# Nanobody design against U19-ctenitoxin-Pn1a

Target, U19-ctenitoxin-Pn1a from Ctenidae: QWIPGQSCTNADCGEGQCCTGGSYNRHCQSLSDDGKPCQRPNKYDEYKFGCPCKEGLMCQVINYCQKK

Starting nanobody, numbered sequentially along the chain: QVQLVESGGGLVQAGGSLRLSCAASGFTEDINYLRWYRQAPGKEREWVAAIRFSDNEEYYADSVKGRFTISRDNAKNTVYLQMNSLKPEDTAVYYCNVRTWYDSTPRRSYWGQGTQVTVSA

The two are predicted to dock like this:
């Protein structure tokens, strides 16, 4: 059912990844690096347009990762 | 201190049942998921089941659907994995994993030490 790198369901991606994308294009993607676009963590751990930031970074107001 | 303590593992005949527990304590962040993974000798660790704490939605790997049930005791920070119709292929060390969140802060992941499940033919 779930295939790494092509589709995913919920939060079963590996460490340093998130499950993101639309209904027909869900995939595991690396957490965002410094200065890259991001989506903030949420209580459902569901994303559409990117991932949260890597550890040590915050997804700031304009949805780009920055150092704390 | 954050702690995850698995229990309930053991030796059981094929067709039997076991109930694993994962007791979670010391968390200051909100929990997204409590997940179960397993690792058999010579194989990579694989995801088994998860429960999302925000709405208690349950998720299962195809290999365990209809046989395993994940559940949560809301009065305790304890999650259970009821394993029925066990097969020798289910033999593995079972690990509890917690993923946390809060706004604007990266998610964190925590692992238990594991509990051995052995299913004899």
């Amino acid at each position: 059912q779930w295939i790494p790198g092509q589709s995913c369901t919920n939060a079963d991606c590996g460490e340093g990844q998130c499950c993101t994308g639309g209904s027909y294009n869900r995939h595991c993607q690396s957490l965002s690096d410094d200065g890259k676009p991001c989506q903030r963590p949420n209580k459902y751990d569901e994303y559409k347009f990117g991932c949260p930031c890597k550890e040590g970074l915050m997804c700031q107001v304009i949805n780009y990762c920055q150092k704390k | 201190q954050v702690q995850l303590v698995e229990s309930g593992g053991g030796l059981v005949q094929a067709g039997g049942s076991l109930r694993l527990s994962c007791a979670a304590s010391g968390f200051t962040e909100d929990i997204n998921y409590l997940r179960w993974y397993r690792q058999a000798p010579g194989k990579e660790r694989e995801w088994v089941a998860a429960i999302r704490f925000s709405d208690n939605e349950e998720y299962y790997a195809d290999s365990v659907k209809g046989r395993f049930t994940i559940s949560r005791d809301n009065a305790k920070n304890t999650v259970y994995l009821q394993m029925n119709s066990l097969k020798p292929e289910d033999t593995a060390v079972y690990y509890c994993n917690v993923r946390t969140w809060y706004d604007s802060t990266p998610r964190r992941s925590y692992w238990g030490q594991g509990t051995q499940v052995t299913v004899s033919a």

Every structure and effect described here is a computed prediction, with no binding measured.

## The binder loops at target E15 and K43–E46

The binder mutations P106→I and S109→A, both in CDR3, leave predicted binding about the same. I106 lies against target M58, whereas the proline touched K54, E55 and L57, and alanine gives up the serine's hydrogen bond to target E15. The gains and losses may cancel, and the starting design remains the incumbent.

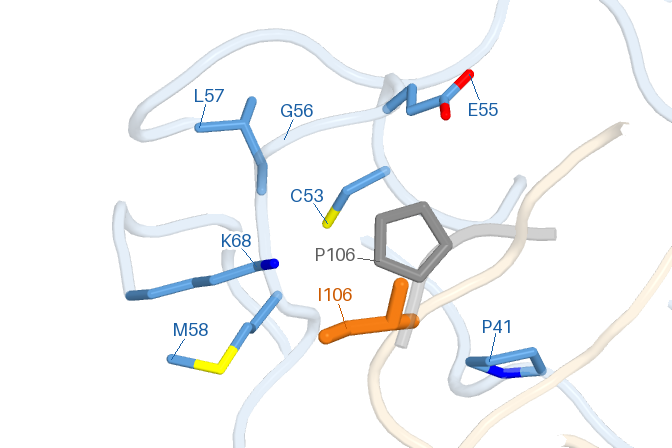
P106→I near target E55, L57 and M58, with the old side chain gray, the new one orange and target residues blue. These views use one predicted model apiece and draw its polar contacts as dashes; a bond that most other predictions lack is treated as absent in the text.

With Y33→T in CDR1 and S109→K, the nanobody is predicted to bind more weakly. The incumbent's Y33 rests on target A11 and D45 and hydrogen-bonds to the Y44 backbone, a span that threonine may be too short to cover. The mutant has no reliable pose to test that idea, and it is set aside.

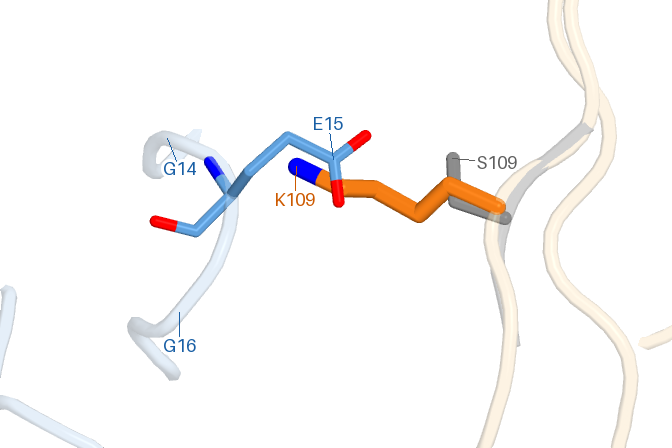
S109→K, overlaid on the incumbent's pose, beside target G14, E15 and G16.

Y59→Q in CDR2 with R107→F makes no real difference to predicted binding. Q59 hydrogen-bonds to target T9, and F107 trades the arginine's salt bridge with target D45 for nonpolar contact with L31, P41 and P52. Binder R52, S54 and D103 lose polar contacts, perhaps offsetting this. The incumbent stays.

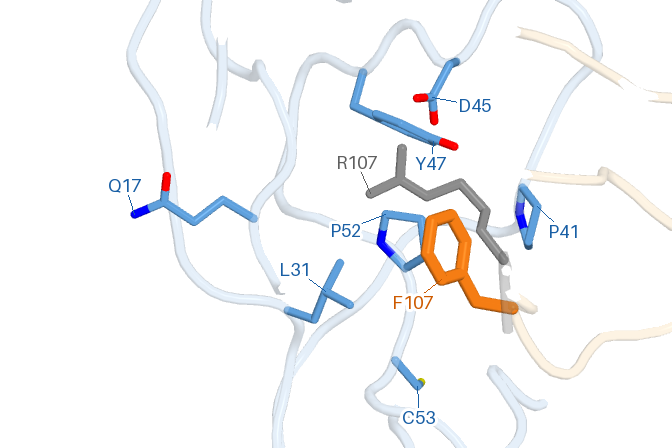
R107→F among target L31, P41, D45 and P52.

The mutant carrying R35→K in CDR1 and S54→D in CDR2 is predicted to bind more weakly and is dropped. Both original residues hydrogen-bond to the target backbone, R35 at A11 and S54 at K43. Lysine offers fewer bonding geometries than arginine, and aspartate cannot donate as serine does, but without a dependable pose either explanation is tentative.

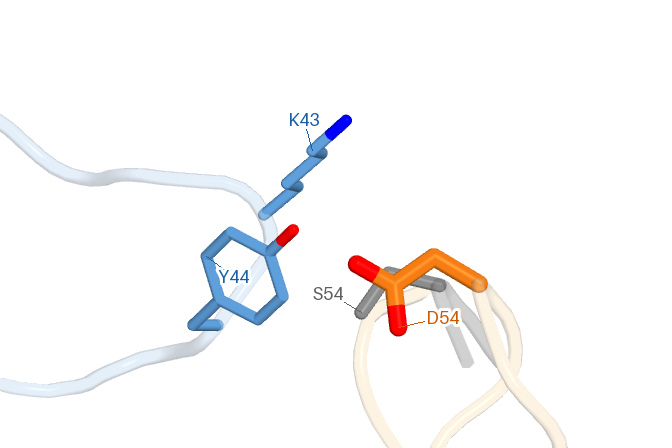
S54→D, superimposed on the incumbent's pose, next to target K43 and Y44.

## CDR3 and CDR1 around target P41

Combining P106→S with R107→I gives a mutant predicted to bind far more tightly, and it becomes the incumbent. S106 hydrogen-bonds to the backbone of target L57, which proline cannot do, while I107 settles against target L31, P41 and P52. The pose shifts, and binder R35 now pairs with target D45, the former partner of R107. Phenylalanine reached the same nonpolar patch without an overall gain, so the benefit may depend on isoleucine's shape, on the serine, or on both.

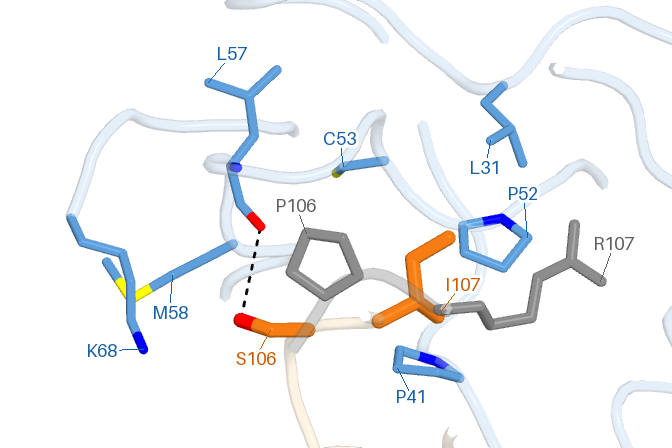
R107→I and P106→S with target L31, P41, P52 and L57.

Predicted binding holds steady with Y33→L, W101→I, D103→S and I107→L. L107 covers the same patch as isoleucine, and I101 in CDR3 keeps the tryptophan's contacts with target P41 and N42. L33 loses a hydrogen bond to target E46, while position 103 had little contact to lose. The smaller side chains appear tolerated as a set, but are not carried forward.

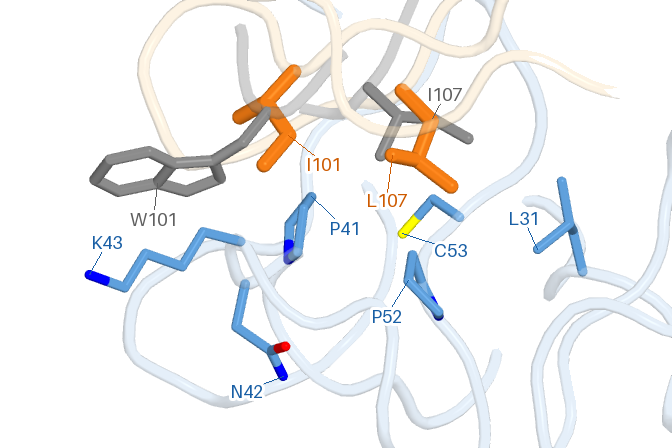
I107→L and W101→I near target L31, P41, N42 and P52.

A mutant with D30→E, N32→V, S54→V and W101→I is predicted to bind more tightly and takes over as incumbent. In a shifted pose, V32 in CDR1 moves from target Y44 to D45, and V54 lies against target K43 and Y44, where the serine had no lasting contact. I101 stays on target P41 and N42, and E30 only grazes K43. Compact nonpolar side chains plausibly suit the carbon-rich parts of this loop, though no single mutation can be credited.

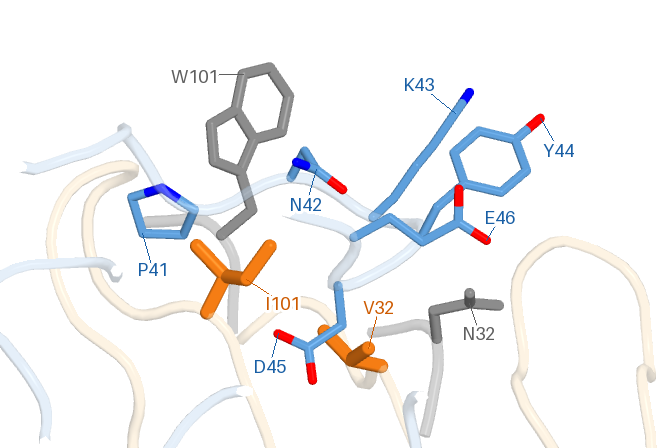
W101→I and N32→V along target P41, N42, K43, Y44 and D45.

## CDR3 along the target's L57–C59 strand

V32→N together with T105→F weakens predicted binding. N32 exchanges valine's contact with target D45 for a hydrogen bond to the N42 backbone. F105 reaches target R40, M58 and C59 and pairs with the C59 backbone, but lacks threonine's hydrogen bond to K68. With bonds both made and broken, the contacts do not clearly explain the decline. Neither mutation is kept.

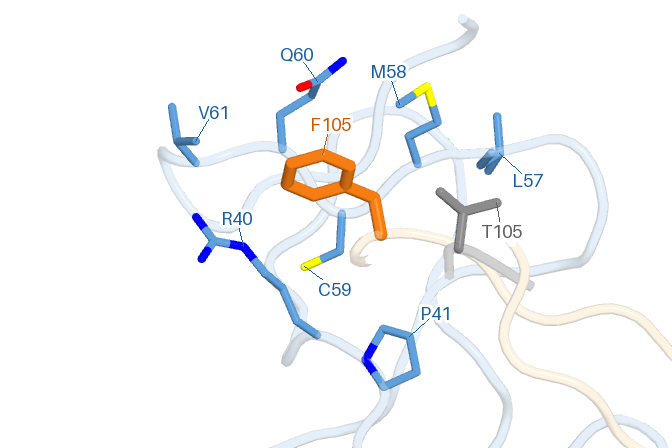
T105→F beside target R40, M58 and C59.

Tighter binding is predicted for T105→S with S109→D, making this mutant the new incumbent. S105 gives up the bond to target K68 but hydrogen-bonds to the backbones of C53 and C59 while still touching M58, perhaps because a smaller residue lets the loop sit closer. Binder R99 gains a bond to the target G14 backbone, and Y102 meets target E55. D109 rests against target E15 without serine's hydrogen bond, and two neighbouring acids offer no obvious reason for a gain.

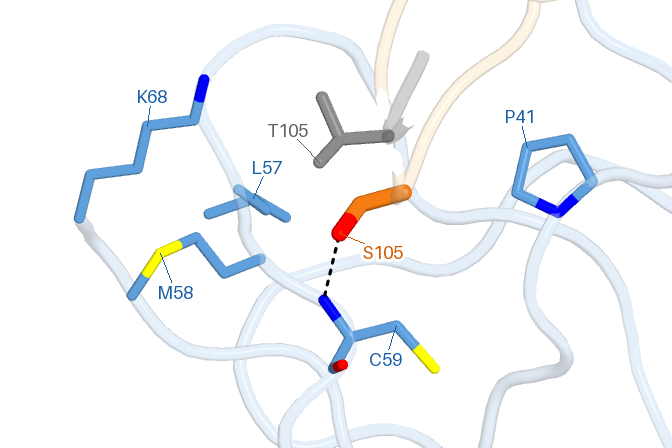
T105→S near target M58, C59 and K68.

Y33→R, I101→Y, S106→N and I107→L yield a mutant predicted to bind more weakly, so the incumbent stands. R33 forms salt bridges with target D12 and D45, and N106 makes hydrogen bonds around target C53–L57 and K68. Y101 keeps isoleucine's partners, while L107 leaves target L31 for P52. However, binder R35 and R99 lose their bonds to the target backbone at A11 and G14, and D109 sits close to the like charge of E15. The new polar contacts may not repay those costs.

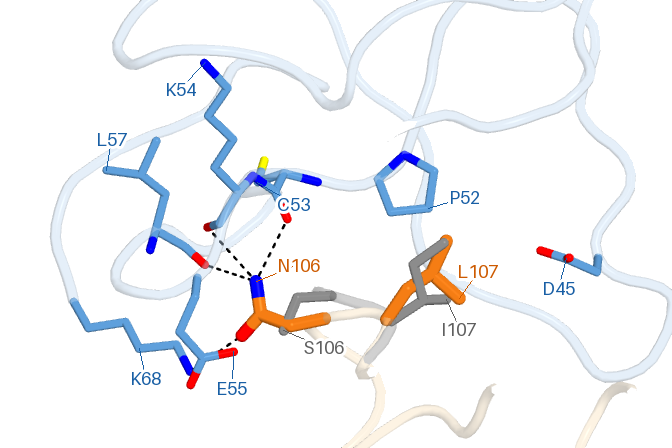
S106→N and I107→L near target P52, C53, K54, L57 and K68.

## CDR2, CDR1 and CDR3 at target Y44–E46

The pair R52→V and D103→P is predicted to bind far more weakly and is discarded. In the incumbent, R52 of CDR2 lies on target Y44, bonds to its backbone and forms a salt bridge with E46, while D103 pairs with target K68. Neither replacement can form a salt bridge, and proline may also distort CDR3. These are inferences, since the mutant's pose is unresolved.

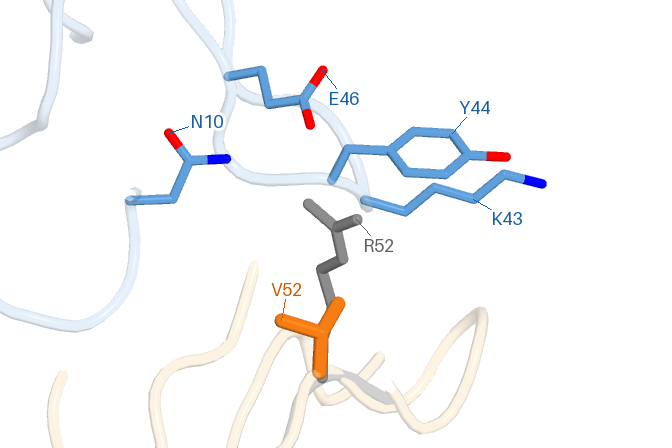
R52→V, placed on the incumbent's pose, with target K43, Y44 and E46.

After Y33→L and T100→S, predicted binding is essentially unchanged. Leucine keeps the contact with target D45 but loses those with N10 and A11, and position 100 in CDR3 makes no sustained contact either way. As in the earlier L33 mutant, an aromatic ring seems dispensable here. The incumbent is retained.

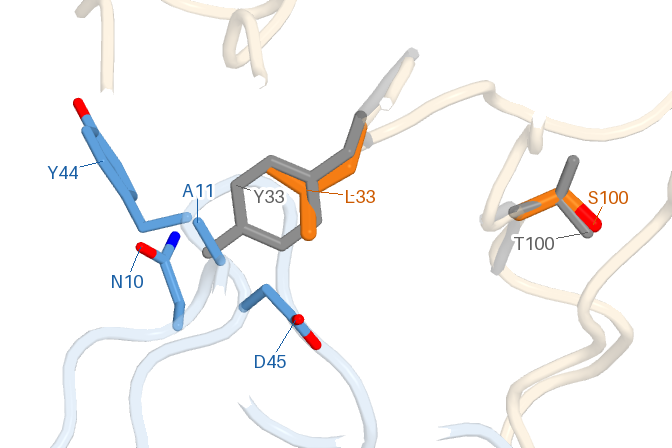
Y33→L and T100→S, with target N10, A11, Y44 and D45.

Much weaker binding is predicted when V32→K, R99→T, S106→F and I107→M are combined. The incumbent's R99 bonds to the target backbone at G14 and Q17 and pairs with D45, a network threonine is unlikely to reach. K32 could also be repelled by target K43, and F106 and M107 reshape the loop that meets target E55, L31 and P41. No trustworthy pose emerges to separate these possibilities, and the mutant is rejected.

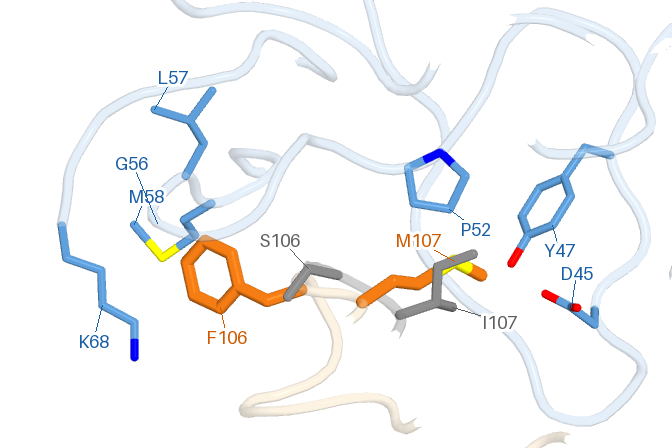
I107→M and S106→F, overlaid on the incumbent's pose, near target P52, L57 and M58.

## CDR3 at target E15, E55 and K68

A mutant bearing R99→Y, D103→E, S106→L and D109→N is predicted to bind far more weakly, and is not adopted. Y99 merely brushes target D45, with none of the arginine's bonds, and E103 loses the salt bridge to target K68 despite keeping its charge. L106 moves from target E55 to G56–M58, while N109 bonds to E55 through its backbone. The loss of two charged anchors is a plausible cause.

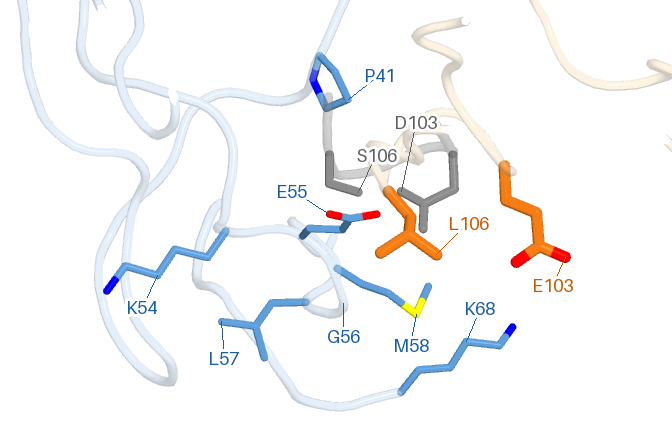
S106→L and D103→E near target E55, L57, M58 and K68.

S106→R with D109→N also weakens predicted binding greatly, leaving the incumbent in place. R106 lies against target M58 and does not pair with E55, the serine's neighbour. N109 adds hydrogen bonds to target E15 and E55, yet binder R35 and R99 lose theirs to the target backbone at C13 and G14, and Y102 leaves E55. Either mutation could be unsettling the loop, and removing an acid beside E15 is evidently no guarantee of improvement.

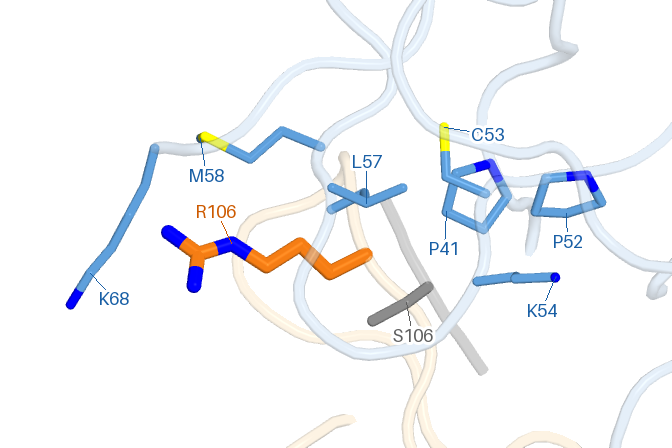
S106→R among target K54, L57, M58 and K68.

With V32→N, Y102→G, D103→S and D109→S, the nanobody is predicted to bind much more weakly. N32 retains contact with target D45 but not K43, and S109 still touches E15. G102 and S103 lose their hold on target E55 and K68, and binder S105 loses its contacts with C53 and M58. This suggests that CDR3 has loosened, perhaps helped by glycine's flexibility. The incumbent is kept.

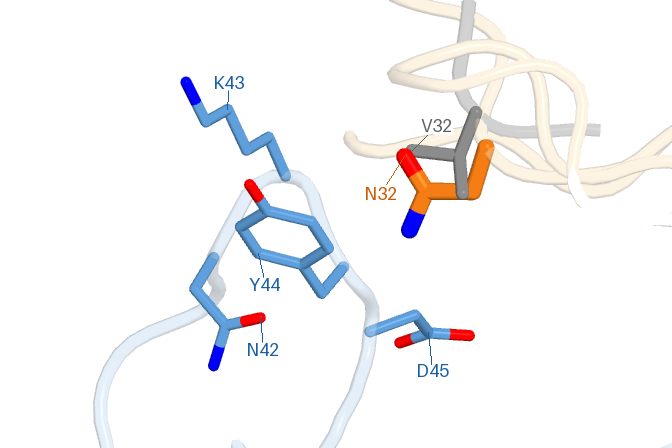
V32→N beside target N42, K43, Y44 and D45.

## The interface as a whole

The best design carries D30→E, N32→V, S54→V, W101→I, T105→S, P106→S, R107→I and S109→D. It has a confidently modelled interface and is predicted to bind far more tightly than the starting nanobody.

Final sequence: QVQLVESGGGLVQAGGSLRLSCAASGFTEEIVYLRWYRQAPGKEREWVAAIRFVDNEEYYADSVKGRFTISRDNAKNTVYLQMNSLKPEDTAVYYCNVRTIYDSSSIRDYWGQGTQVTVSA

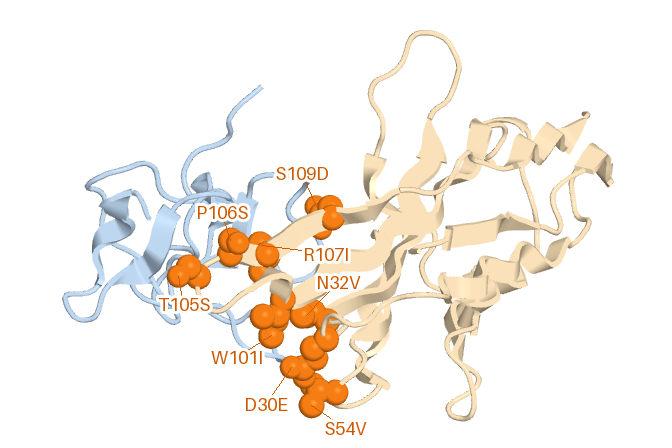
The final complex, with the target pale blue, the binder pale orange and side chains that differ from the start as orange spheres.

The predictions favor compact nonpolar side chains on the target's L31 and P41–D45 surface: isoleucine at binder positions 107 and 101, and valine at 32 and 54. They favor serine at 105 and 106, with S105 bonding to the target backbone at C53 and C59. Position 33, over target D45, appears to accept tyrosine or leucine.

The favored design also keeps three arginines: R35 on the target backbone at A11 and C13, R52 at target Y44 and E46, and R99 at target G14, Q17 and D45. Binder Y102 and R108 meet target E55, D103 pairs with K68, and D109 and framework W111 lie against E15, although the contacts do not explain a preference for aspartate there.

The predictions argue against replacing those three arginines, enlarging S106, or giving up V32 or D109. Each warning comes from mutants with several mutations, so individual effects remain uncertain. Extra hydrogen bonds and salt bridges are not favored for their own sake, as several mutants add them and are still predicted to bind more weakly.